# A nanobody against an SGNH/GDSL hydrolase

The target was an SGNH/GDSL hydrolase family protein from Bacteroidota.

Target sequence: MRNYKRRYLGFATLLVAFTFIAASFQTPKNVLIIGDSISIGYTPFIQKALTDVNVEHNPGNGGPTTRGVQNIEKWLGDREWDVITFNFGLHDMVHRDSSNKYDVVKGKISVPLEDYRKNLQAIVDKLKETTATIIFINTTTVPENAAGRKVESPAQYNKIALEVMKKNKIEVLDLYKTSLTVHPANSKPGNVHYTEQGYELLAQPITDKIKSLLKK

Starting nanobody, numbered sequentially along the chain: QVQLVETGGGLVQPGGSLRLSCAASGFIFEYSLMGWARQVPGKGLEWVSYIRSNGATYYQDSVKGRFTISRDNAKSTVYLQMNSLKPEDTAVYYCATVRRLRGGLVRIRSWGQGTQVTVSS

A model of the two together, with the target as the first chain:
């Protein structure tokens, strides 16, 4: 009778402890990735690498900073985010003609540099209201002959973005530097996008940064 | 399409208890921060309590120890158990989804129609 009673109580105690531990492990961190087609491309690789983390991308293409200003509240939603990464640039620097087609010669810049600055500050103001850790992912390289874009534009837009982020004490991940080594072997000529392998390579420094931020 | 439906209000004597319920739909409930606010006659809207997606709870000082917020993610429902009710608790109580802001502030994103709680002799 004493041995039966002790075995029964010990078994019940172990079941309670196990259940508590299992419940604790099922409360994931939440990461929001805000961005354009480049971030759409690398997000699946981040999701695959961070299986215990809820990694979401904003719906569709984040586009230029003007779309970001209009949609940031919707993209934030009701969920509490632990980390937010965001990128804007390629859609801002693109030249569009009166028919909305990409054209460096006949087109006009979509979002001029000082409007880009103003819009980034407005987006940052909203992101800083949250409790999330916020990191900006700067704009990747533009190859020769890219439709609607100039090779020098990433340097100009990234300079403005760096000034805004420094003013607001937001860390910048230099994906532009990474893109200089990744893009040549992992893209079609004149295309700002990447092969699947190229997106996987872009994802690596972002994944590592997110891991580091979540350990804190 | 966010819908928040409060129930459980009514008339109760001082020292009594009420349990408010809020049925939620139109969003992913288990991800959201949920809370209760109240409109006290002659005063503005004030926060009462909120509960984070991880279950952490927060209360206004005037209700600590008397009110308990809870959530049931399987039923998409948030509750407010109100004990030791005082005439000062008389208000319209609203269920809400909220965003937590830096500095301990909260902002209402969506709210329901409200339910009247009256504490009177």

All structures and binding effects described here came from computation rather than measurement.

## 1. S32T and R102L

In silico, S32T with R102L sharply lowered affinity. In the parent sequence, R102 of CDR3 hydrogen-bonded to the backbone of target K128, T130 and A132, where a helix gave way to a loop. Leucine's side chain cannot make such bonds, and the mutant found no reliable pose. That loss probably mattered more than replacing binder S32, which only grazed target D78.

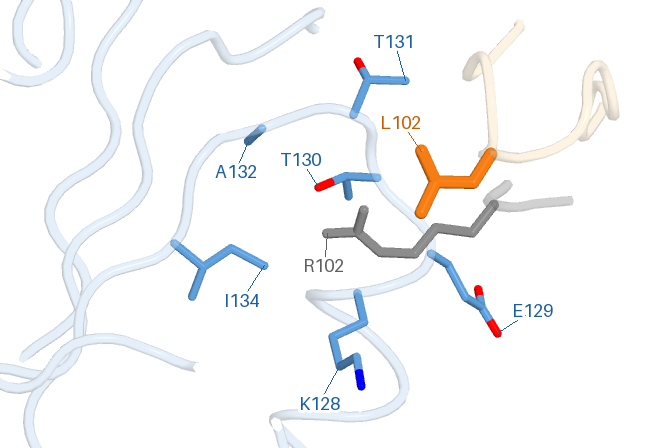
R102L beside target K128, T130 and A132, with the old side chain gray, the new one orange and target residues blue. Dashes in these pictures mark polar contacts in a single prediction; the description keeps to bonds found in a majority of the models.

## 2. L101F and R102F

For the L101F/R102F mutant, predicted binding was far weaker than the parent's. Binder L101 had rested against target E129. The phenylalanines added bulk without replacing arginine's hydrogen-bond donors, a plausible reason that no convincing complex emerged.

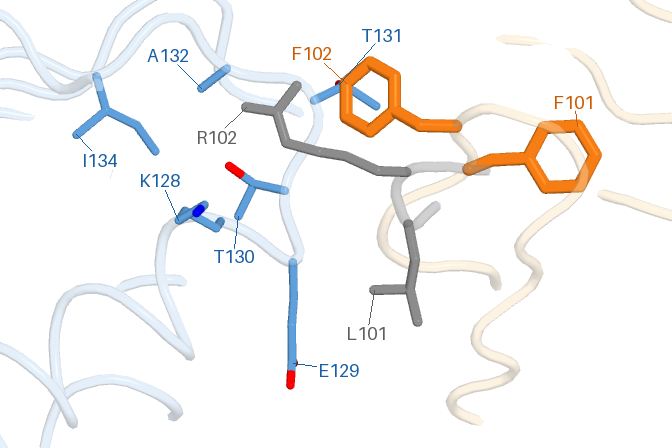
L101F and R102F beside target K128 through A132.

## 3. R52K, R100N and L101K

Introducing R52K, R100N and L101K brought a steep decline in modelled binding. Binder R52 in CDR2 and R100 in CDR3 had both formed salt bridges with target E80. Lysine retained the charge at 52, but asparagine removed it at 100. With the mutant's placement uncertain, no single swap could be blamed.

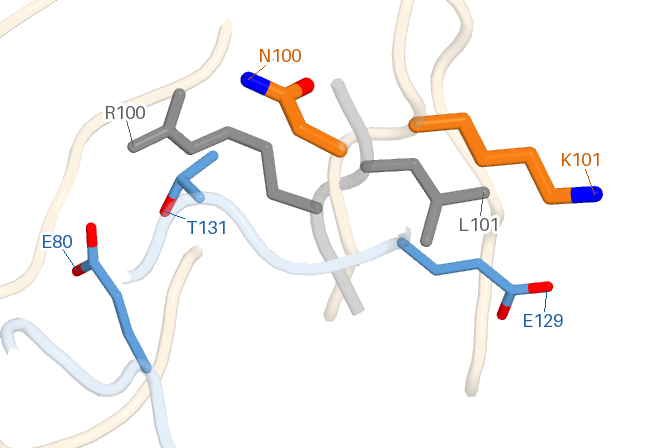
R100N and L101K beside target E80, E129 and T131.

## 4. R52G, R99K and R109H

When R52G, R99K and R109H were applied, predicted binding fell steeply. In CDR3, R99 had paired with target E73, and R109 with target E73 and D78. Glycine could not bridge to target E80 and histidine is mostly neutral, so lost charge pairing may explain the lack of a settled pose.

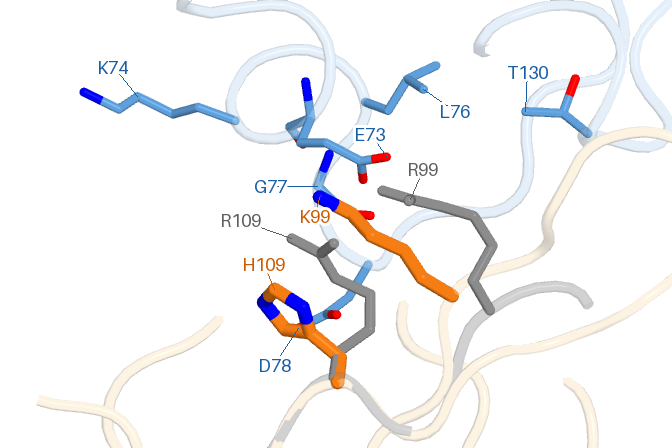
R99K and R109H, overlaid on the parent pose, near target E73, G77 and D78.

## 5. I28T, L33V and V98I

With I28T, L33V and V98I built in, the nanobody was predicted to be about as tight a partner as before. The pose shifted: binder T28 hydrogen-bonded to target R79, while binder Y31 and T97 gained bonds to target E80 and D78, respectively. In CDR1, V33 packed against target E80 as leucine had, whereas binder position 98 lost its faint touch on target D78. The new bonds brought no net advantage, and the parent sequence stayed.

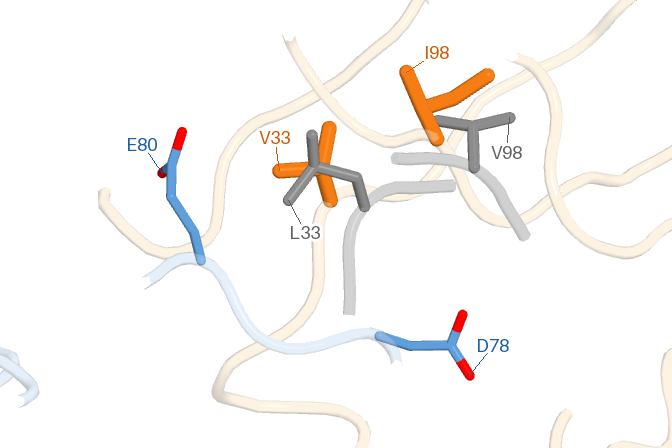
L33V and V98I beside target D78 and E80.

## 6. E30Q, L33P and R107L

In this binder, E30Q, L33P and R107L greatly reduced computed binding, leaving no dependable pose. Binder E30 had made no lasting contact, but R107 in CDR3 had formed salt bridges with target E73 and E129. Leucine could not replace them, and proline may also have distorted CDR1.

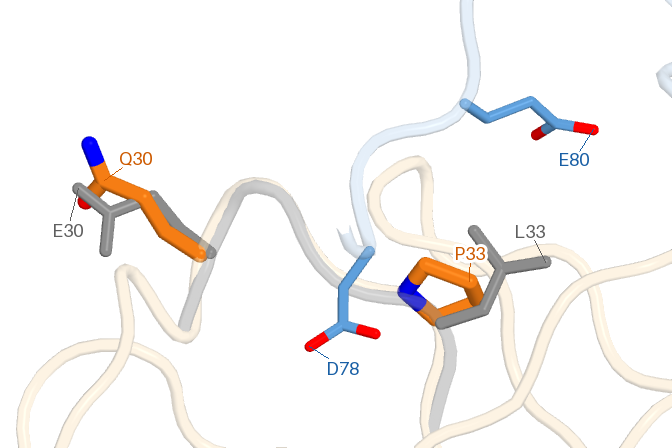
L33P and E30Q, overlaid on the parent pose, near target D78 and E80.

## 7. Y31E, L33V and L105G

In silico, Y31E, L33V and L105G raised affinity. In CDR1, E31 kept tyrosine's packing against target R79 and added a salt bridge to it, though it also lay near the like-charged target E56. Binder V33 still rested on target E80, and binder position 105 had no stable contact before or after. The new charge pair was the likeliest contributor, though it was not tested alone. This mutant became the parent sequence.

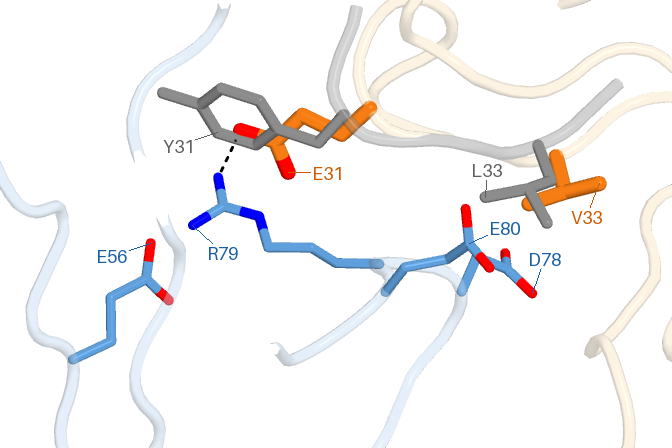
Y31E and L33V beside target E56, R79 and E80.

## 8. F27M, R99I and R107H

The F27M/R99I/R107H mutant was predicted to bind far more weakly than its parent. Binder F27 had merely brushed target D78, whereas binder R99 and R107 had both paired with target E73. Removing those positive charges probably explained why the mutant could not be placed reliably.

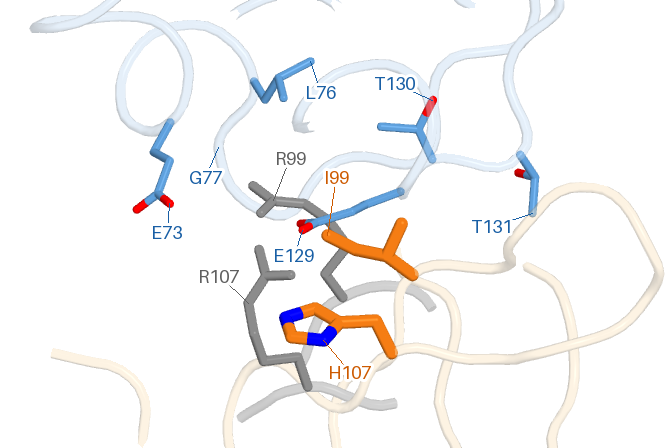
R99I and R107H beside target E73, L76 and E129.

## 9. F27L and R99E

Introducing F27L and R99E produced a large drop in expected binding. Besides pairing with target E73, binder R99 had packed against target L76 and hydrogen-bonded to the backbone of G77. No clear pose emerged, plausibly because glutamate turned attraction to E73 into repulsion.

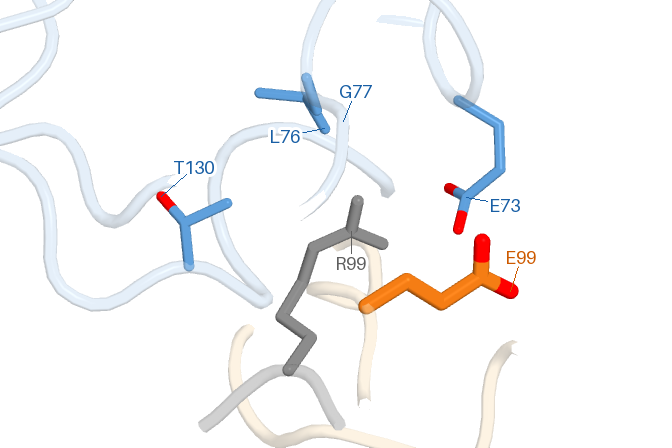
R99E, overlaid on the parent pose, near target E73, L76 and G77.

## 10. R100E, L101E and R107Y

With R100E, L101E and R107Y applied, modelled binding went far down and the pose became uncertain. The arginines had supplied salt bridges to target E73, E80 and E129. The swaps removed these and brought carboxylates toward an already acidic surface, a likely electrostatic mismatch.

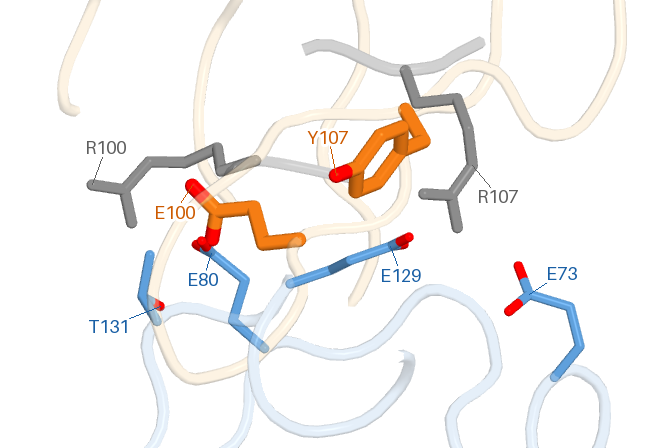
R100E and R107Y, overlaid on the parent pose, near target E73, E80 and E129.

## 11. Y58E and R109K

Engineering in Y58E and R109K made the nanobody a tighter predicted partner. Binder K109 kept the salt bridge to target D78 and the bond to the G77 backbone, but gave up E73. Binder R99 gained a bridge to target E129 and lost its packing on L76. Position 58 in CDR2 made no persistent contact in either form, so the contacts did not clearly explain the gain. Both swaps were carried forward.

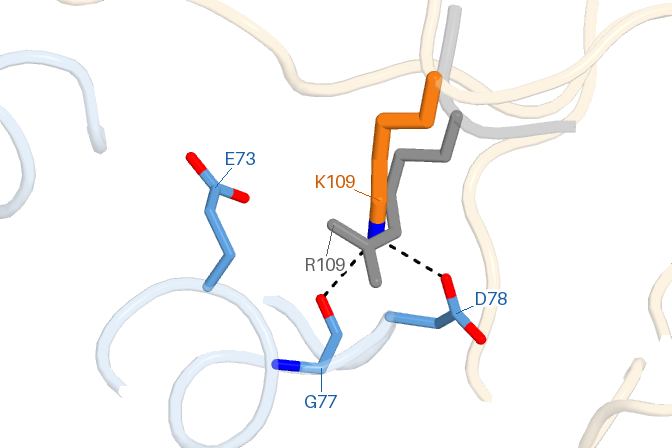
R109K beside target E73, G77 and D78.

## 12. I28T, V98F and R107K

In this binder, I28T, V98F and R107K boosted computed binding. Binder K107 retained the bridge to target E129, lost the one to E73 and remained near the like-charged target K126. Binder positions 28 and 98 did not steadily engage the target before or after, leaving the improvement unexplained. All three swaps entered the parent sequence.

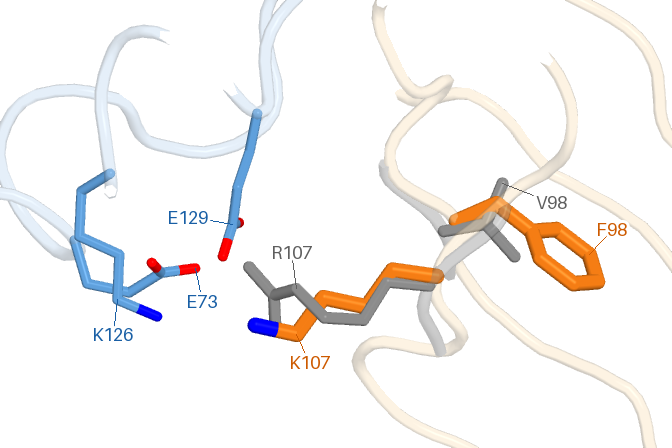
R107K and V98F with target E73, K126 and E129.

## 13. F27H, R100Y and L101I

In silico, F27H, R100Y and L101I lowered affinity greatly and yielded no trustworthy pose. Binder R100 had paired with target E80 while lying against T131. Tyrosine offered packing surface but no charge, probably a greater change than isoleucine made beside target E129.

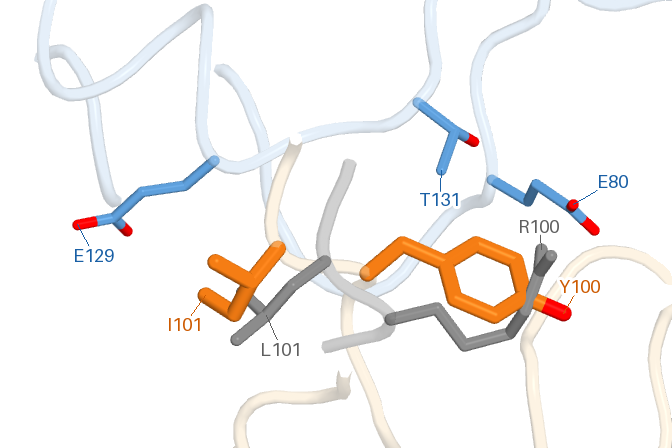
R100Y and L101I beside target E80, E129 and T131.

## 14. S32Y, R100E and L101I

For the S32Y/R100E/L101I mutant, predicted binding was much weaker than the parent's. Glutamate at binder position 100 presumably repelled target E80, and tyrosine may have crowded target D78. Without a well-defined complex, both explanations remained tentative.

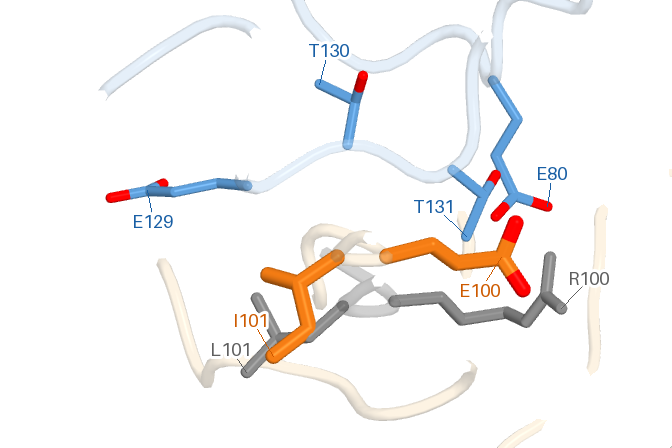
R100E and L101I, overlaid on the parent pose, near target E80, E129 and T131.

## 15. R102A and K109H

Introducing R102A and K109H caused a steep decline in computed binding. Binder A102 kept the main-chain bond to target E129 but lost arginine's bonds to K128, T130 and A132. Binder H109 held target D78 by a hydrogen bond in place of a salt bridge. Binder E31 and R99 also lost their respective bridges to target R79 and E129, and new CDR1 hydrogen bonds apparently could not compensate.

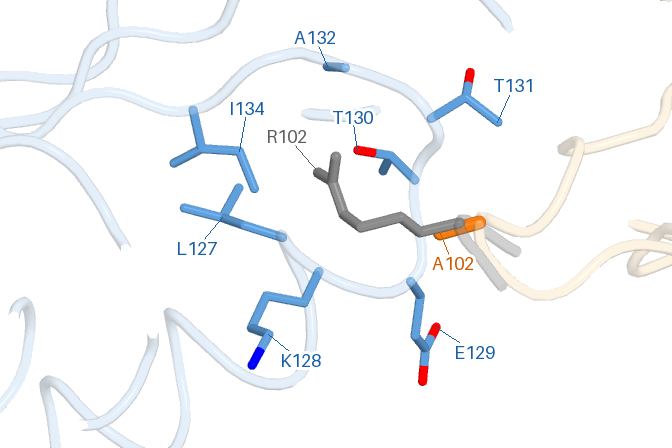
R102A beside target K128, E129, T130 and A132.

## 16. E31Q, R100Y and R102L

When E31Q, R100Y and R102L were applied, predicted binding dropped sharply. Binder Q31 and Y100 still packed against target R79 and T131, but the salt bridges to R79 and E80 vanished. Binder L102 kept only the main-chain bond to target E129, and binder K109 lost its bridge to target D78. Added hydrogen bonds from CDR1 again seemed a poor substitute.

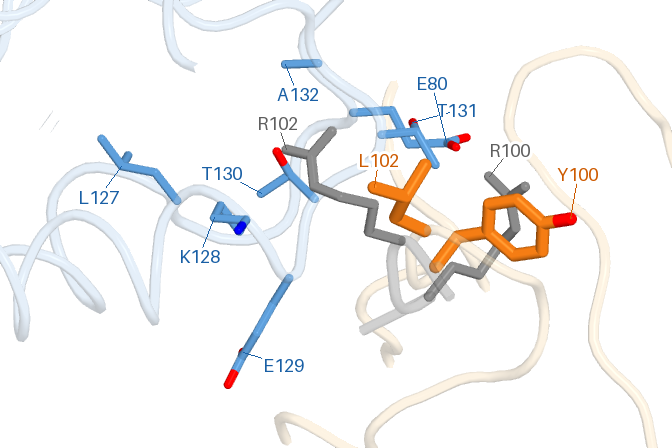
R102L and R100Y beside target E80 and K128 through A132.

## What the predictions favored

The best design was mutant 12, with predicted binding far stronger than at the start. It carried I28T, Y31E, L33V, Y58E, V98F, L105G, R107K and R109K.

Final sequence: QVQLVETGGGLVQPGGSLRLSCAASGFTFEESVMGWARQVPGKGLEWVSYIRSNGATEYQDSVKGRFTISRDNAKSTVYLQMNSLKPEDTAVYYCATFRRLRGGGVKIKSWGQGTQVTVSS

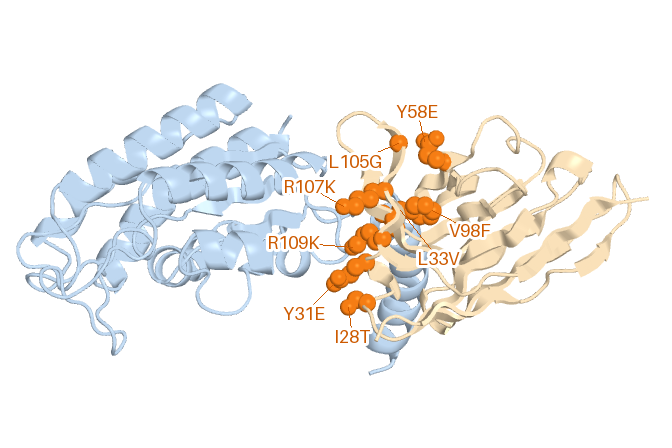
The final complex, with the target pale blue, the binder pale orange and side chains that differ from the start as orange spheres.

The predictions favored positive side chains facing the target's acids: binder R52 and R100 at target E80, R99 at target E73 and E129, K107 at target E129, and K109 at target D78. Lysine served at 107 and 109, while arginine at 102 appeared suited to gripping the target's backbone at a helix end. Binder E31 complemented target R79, and binder V33 and L101 supplied aliphatic packing.

The changes to avoid were replacing binder R52, R99, R100 or R102, and giving up the charge at 107 or 109. Every such mutant had far weaker predicted binding, although each carried several swaps, so the share of any one position remained an inference.